# Nanobody variants against an HxlR-family regulator

The surface this nanobody covers on its target, an HxlR-family transcriptional regulator from Halobacteriales, is mostly helical with adjoining loops, and mixes charged, polar and aliphatic side chains. All structures and outcomes here are computed, not measured.

Target sequence: MDRTGDEYSVGNGGHDMGPLTAAAAIVGKKWHPRIVVELLRDGPLGFNDLKESVDGISDKVLSESLDDLQERDIVHRTVIDDKPVRVEYSLTEWGEELEQVVTAMDEWGTRYLDRTDESAE

Starting nanobody: QVQLQESGGGLVQAGGSLRLSCAASGFSILVRSMGWYRQAPGKEREFVAAIRSPRNTEYADSVKGRFTISRDNAKNTVYLQMNSLKPEDTAVYYCAATLRRRGVPEEYWGQGTQVTVSS

Computed backbone of the complex, before any changes:
Amino acid sequence: MDRTGDEYSVGNGGHDMGPLTAAAAIVGKKWHPRIVVELLRDGPLGFNDLKESVDGISDKVLSESLDDLQERDIVHRTVIDDKPVRVEYSLTEWGEELEQVVTAMDEWGTRYLDRTDESAE
Amino acid sequence: QVQLQESGGGLVQAGGSLRLSCAASGFSILVRSMGWYRQAPGKEREFVAAIRSPRNTEYADSVKGRFTISRDNAKNTVYLQMNSLKPEDTAVYYCAATLRRRGVPEEYWGQGTQVTVSS
Repeated sequence: MDRTGDEYSVGNGGHDMGPLTAAAAIVGKKWHPRIVVELLRDGPLGFNDLKESVDGISDKVLSESLDDLQERDIVHRTVIDDKPVRVEYSLTEWGEELEQVVTAMDEWGTRYLDRTDESAE
Repeated sequence: QVQLQESGGGLVQAGGSLRLSCAASGFSILVRSMGWYRQAPGKEREFVAAIRSPRNTEYADSVKGRFTISRDNAKNTVYLQMNSLKPEDTAVYYCAATLRRRGVPEEYWGQGTQVTVSS
């Protein structure tokens, strides 16, 4: 018997959340890495600016993604007390630390896609 | 360690062309905006061009139509293609990036490369 208590220490149904599973729950969402990249690049950004930067995302999906990222302390939403009132999104300290993760994903993905293009022959 | 290294400068006759390179290390240009600035003797450093993505570029009015900024992601390098060069383009050209840490921007600069345009 070890510290995990059974042979399937990676939780089924969420009983045990290891570091890799916790990270995958964030960066494994289709749009989350793209949103993080745009906020690294040009944040803080308003909703419409962010939507224009993330090609192909719908209003609904962007809103849901930002809500999830906020709940996970990756994104911070700031209400600008201006006339009219505006909202800006920025990365938290934890969000900024995802830079090396999303960069690695992009580098690997680029090589992966280049493999597929060459195999098209 | 973040470093930016410019190359490709030199002496060229008016009307000629040069291509500057900026090799970045310690971070990926894929997730950062990159820029070129220049400084002539006795003058303040001025903006030349910036690239945020292949479709999001900015240029100073004085270089629009003559200069093109681009990037090669595989080489982690940004380029400045300079055509139709004029003597007033003579300057030291600097590559720059702004990286954010805990929401605080930090600016990084290369050592610069000399461009001299003779009439």

Numbering is sequential along each chain and follows no antibody scheme. Target residues are marked as such, and all others belong to the binder. Each candidate is made from, and compared with, the template: the best design so far.

Candidate 1. R32Y leaves predicted binding about unchanged relative to the starting design, which remains the template. The start has no reliable docking position, and the new CDR1 tyrosine finds no lasting contact with the target.

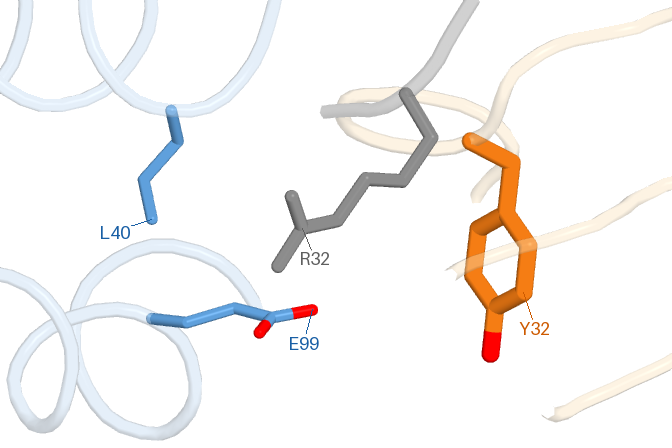
Position 32 is shown for R32Y, with the old side chain in gray, the new one in orange and target L40 and E99 in blue. These views use one predicted model apiece and draw its polar contacts as dashes; the text goes by what most predictions agree on, which may be fewer bonds.

Candidate 2. S28Y/V31K is a predicted impairment. Both changes enlarge CDR1 side chains, but neither design docks convincingly, so contacts cannot explain the decline.

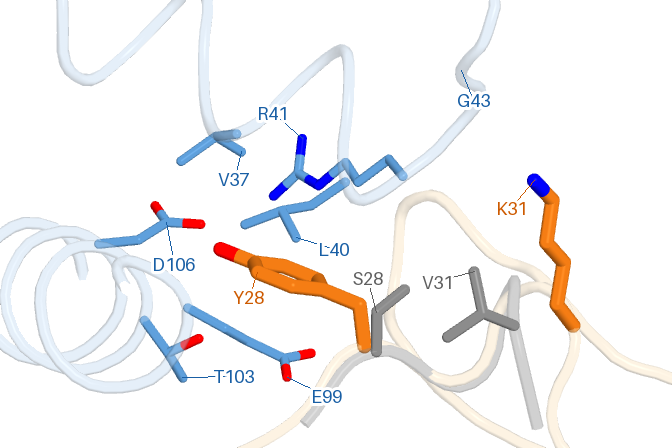
S28Y/V31K is shown near target L40, R41, E99 and T103, with the old binder laid onto the new pose.

Candidate 3. Under L30Y/R52Y, the interface is expected to weaken. With these tyrosines in CDR1 and CDR2, the binder's placement is still uncertain, and neither change can be singled out.

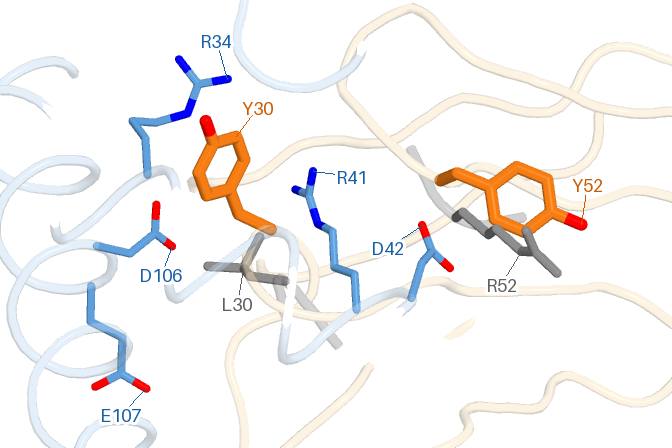
L30Y/R52Y is shown with target R34, R41, D42, D106 and E107.

Candidate 4. R52W weakens predicted binding relative to the template. An aromatic ring replaces a positive charge in CDR2, again without a dependable pose to interpret.

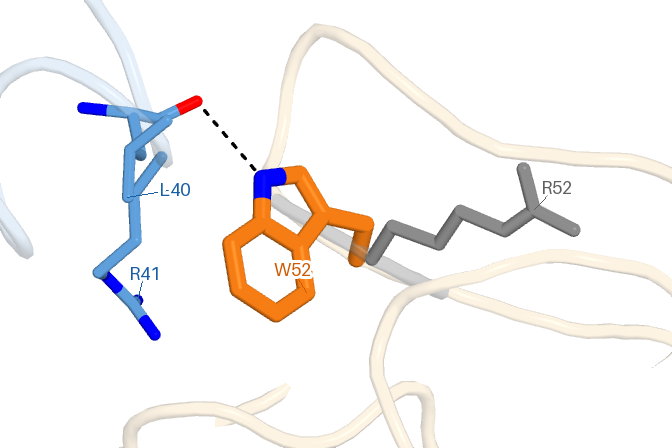
R52W is shown near target L40 and R41, with the old binder laid onto the new pose.

Candidate 5. R52K/L99R is a large predicted improvement and becomes the template. The binder now takes a defined position: K52 in CDR2 forms a salt bridge with target D42, R99 in CDR3 forms another with target E99, and both rest against target R41. Long, basic side chains plausibly suit this site because their stems can pack while their tips reach the acids. The credit belongs to the pair.

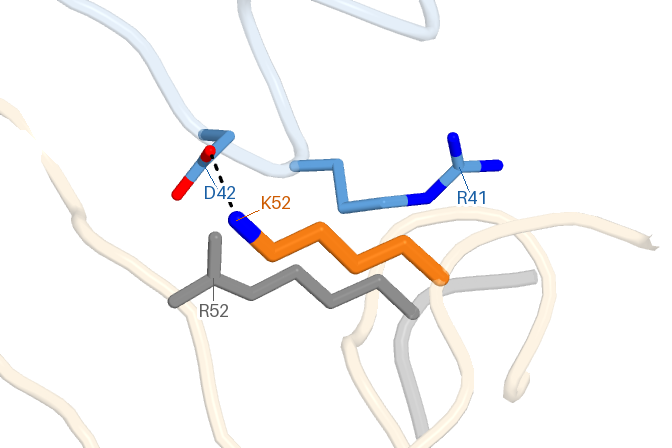
R52K is shown with target R41 and D42.

Candidate 6. Under R32E/R99K, the modelled interface becomes weaker. Both arginines form salt bridges with target E99 in the template, whereas E32 brings a like charge near that acid and K99 holds no stable contact. The binder shifts, losing the K52 contacts and the packing of framework A74 against target T110. New contacts from V31, N56 and R102 to target R41, D42 and E97, respectively, apparently do not compensate.

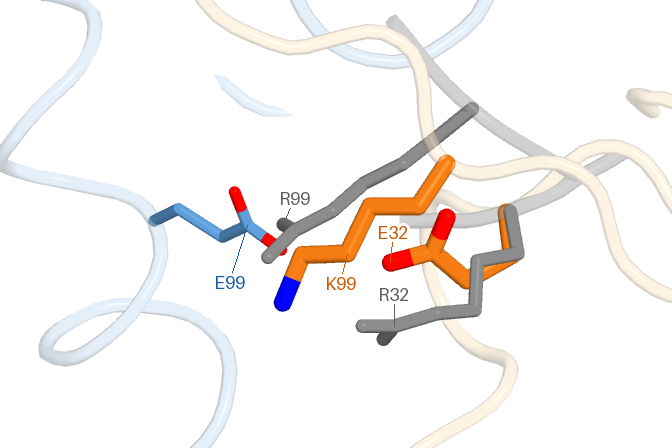
R32E/R99K is shown near target E99, with the old binder laid onto the new pose.

Candidate 7. R32Y/R102K improves predicted binding, and both changes are carried forward. Position 32 gives up its salt bridge with target E99 for a glancing contact with target R41. In CDR3, R102 only grazes target E93 and E96, whereas K102 packs against the latter. That closer fit may help, although this comparison does not separate the two changes.

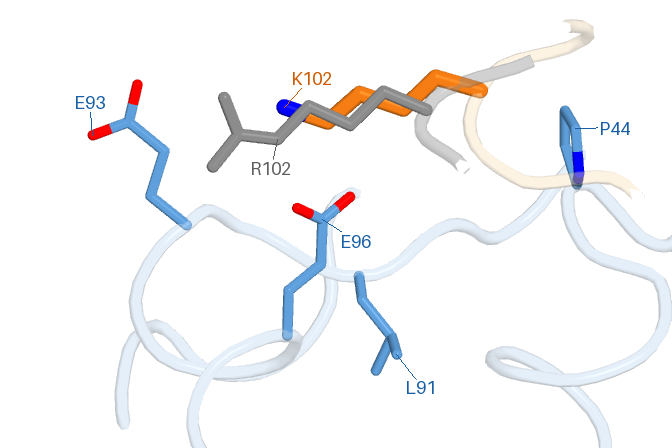
R102K is shown with target P44, L91, E93 and E96.

Candidate 8. V31Y/R101M is a large predicted impairment. Y31 keeps valine's packing against target L40 and E99, adding contact with target R41 and a hydrogen bond to target E99. In CDR3, M101 lies against target L40 and E96 but lacks arginine's salt bridges to target E96 and E99. Either the added bulk or the lost charge could be responsible.

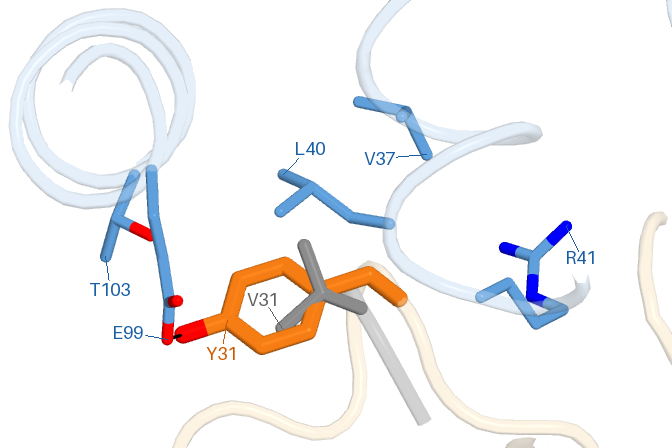
V31Y is shown with target V37, L40, R41, E99 and T103.

Candidate 9. Under Y32E/R100E, the interface is expected to become much weaker. E32 trades a light touch on target R41 for likely repulsion from target E99. In CDR3, R100 shares a main-chain hydrogen bond with target R41, while E100 makes no persistent contact. The pose moves: V31 meets target R41, and S53 and N56 hydrogen-bond to target D42, but K52 loses its contacts and R55 its salt bridge with target D55.

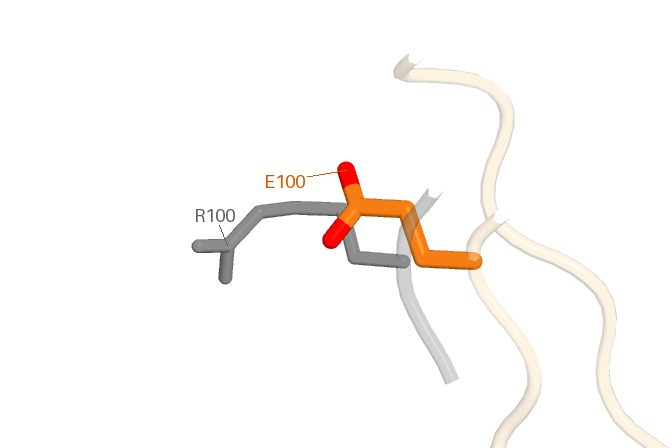
R100E is shown with the old binder laid onto the new pose and no target residue close enough to draw.

Candidate 10. Y32D greatly weakens predicted binding relative to the template. Although the tyrosine only brushes target R41, aspartate in its place leaves the binder without a reliable pose. Repulsion from target E99 is a reasonable inference, consistent with both candidates that carry E32.

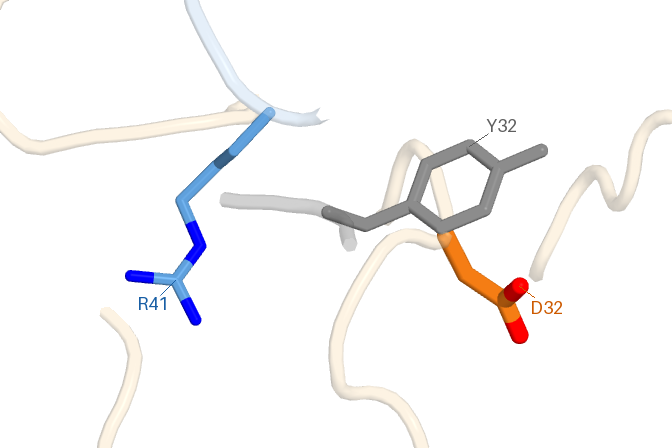
Y32D is shown with target R41.

Candidate 11. V31Y alone is a large predicted impairment. Beyond valine's partners, target L40 and E99, the tyrosine reaches target V37 and V102 and hydrogen-bonds to target T103 and to the backbone of target E99 and T103. These added contacts do not explain the loss, but the ring may be too large for the space valine occupies.

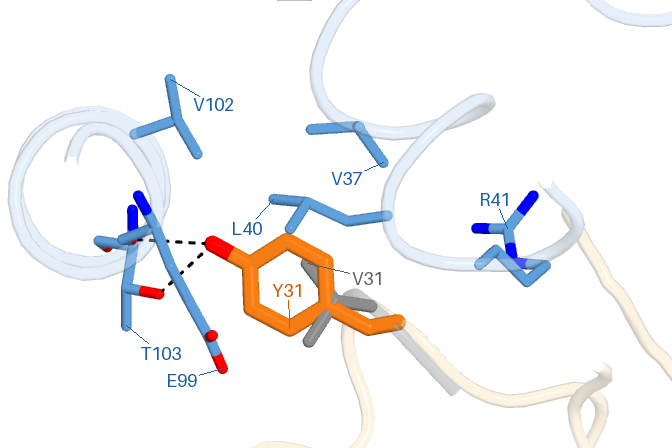
V31Y is shown with target V37, L40, R41, E99, V102 and T103.

Candidate 12. Under Y32R, the computed interface becomes weaker. The arginine grazes target R41, as tyrosine does, and only skims target E99. K52 gains a backbone hydrogen bond to target R41, but K102 no longer packs against target E96. Tyrosine may therefore help indirectly by supporting an established pose, which would fit its lack of effect in candidate 1.

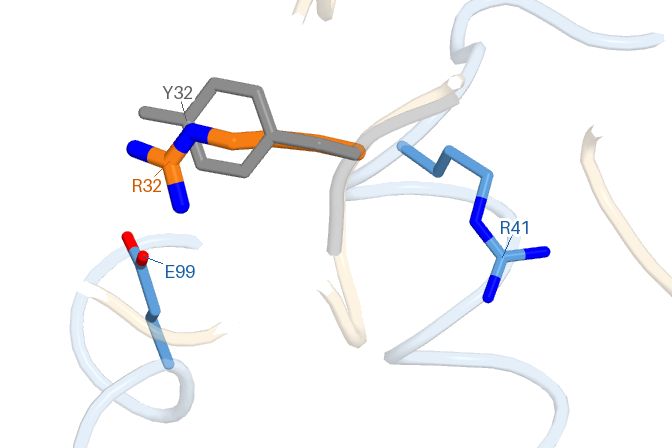
Y32R is shown with target R41 and E99.

Candidate 13. R101L improves predicted binding and joins the template. Arginine's packing against target E96 and its salt bridges with target E96 and E99 give way to leucine resting on target L40. Nearby, R100 and G103 gain main-chain hydrogen bonds with target G43. Hydrophobic contact and a better-seated CDR3 backbone appear to outweigh the lost charge pairs.

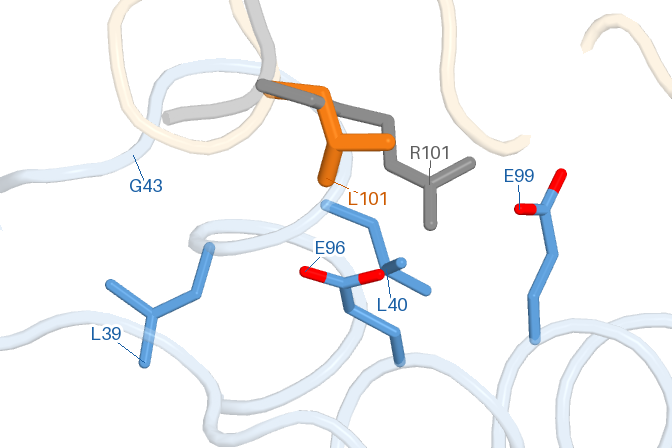
R101L is shown with target L39, L40, G43, E96 and E99.

Candidate 14. L30I/K102L is a large predicted impairment. I30 keeps leucine's backbone hydrogen bond to target R41 and its packing against target T103 and D106, but misses target V37. L102 still touches target E96, without the salt bridge that lysine makes in this template. V31 also loses contact with target E99. Altered branching, lost charge or both may account for the decline.

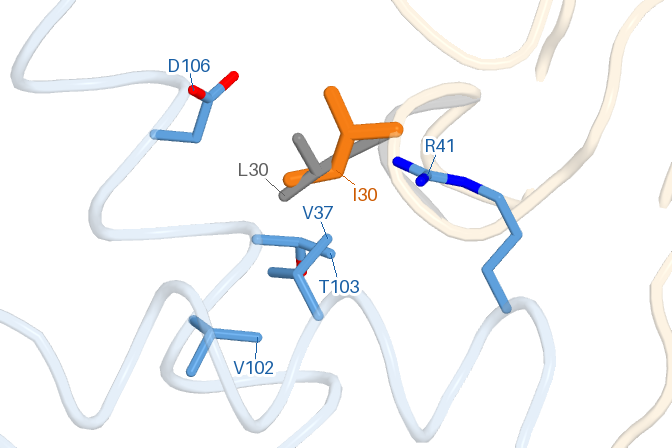
L30I is shown with target V37, R41, V102, T103 and D106.

Candidate 15. Under V31Y, now in the template carrying L101, the interface is predicted to become much weaker. Tyrosine retains valine's contacts, adds target R41 and hydrogen-bonds to target E99 and T103. However, S28 and L30 both lose their packing against target T103, suggesting that the ring displaces its CDR1 neighbors.

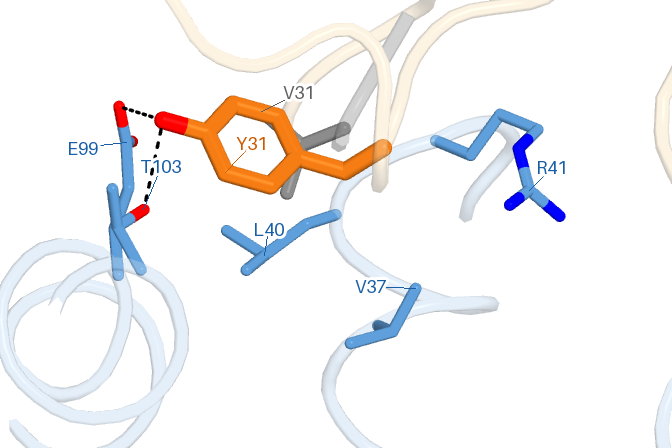
V31Y is shown with target V37, L40, R41, E99 and T103.

Candidate 16. S28Y/R99F greatly weakens predicted binding. In the template, S28 sits against target T103, and R99 packs against target R41 while pairing with target E99. The candidate has no trustworthy pose. Phenylalanine cannot form that salt bridge and tyrosine may crowd CDR1, but their effects are not separated.

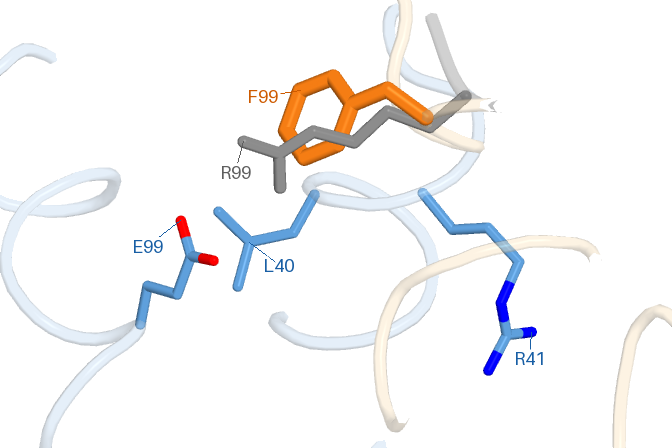
R99F is shown near target L40, R41 and E99, with the variant laid onto the template's pose.

The best design overall is candidate 13, which carries R32Y/R52K/L99R/R101L/R102K. It has a confidently modelled interface and is predicted to bind far better than the start.

Final sequence: QVQLQESGGGLVQAGGSLRLSCAASGFSILVYSMGWYRQAPGKEREFVAAIKSPRNTEYADSVKGRFTISRDNAKNTVYLQMNSLKPEDTAVYYCAATRRLKGVPEEYWGQGTQVTVSS

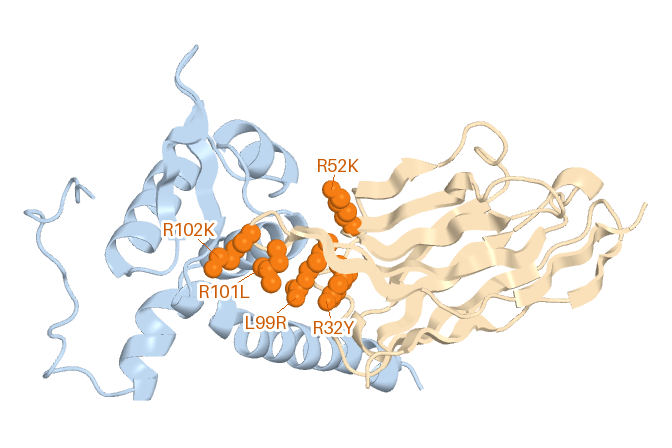
The final complex is shown with the target in pale blue, the binder in pale orange and side chains that differ from the start as orange spheres.

The predictions favor basic side chains facing the target's acids: K52, R55, R99 and K102 pair with target D42, D55, E99 and E96, respectively. Alongside these they favor aliphatic packing, with L30 against target V37, and V31 and L101 against target L40. At position 101, leucine outranks even a salt-bridging arginine. The CDR3 backbone at R100 and G103 hydrogen-bonds to the target backbone around R41 and G43. S28 and framework N73 and A74 meet target T103, D106 and T110, respectively, though none of the three is varied alone.

Once the pose is established, tyrosine is the preferred residue among those tried at position 32. The predictions most clearly disfavor an acid there and tyrosine at position 31, where compact valine fares much better despite making fewer contacts. They also favor keeping L30, R99, R100 and K102, with the caution that this evidence comes from paired changes.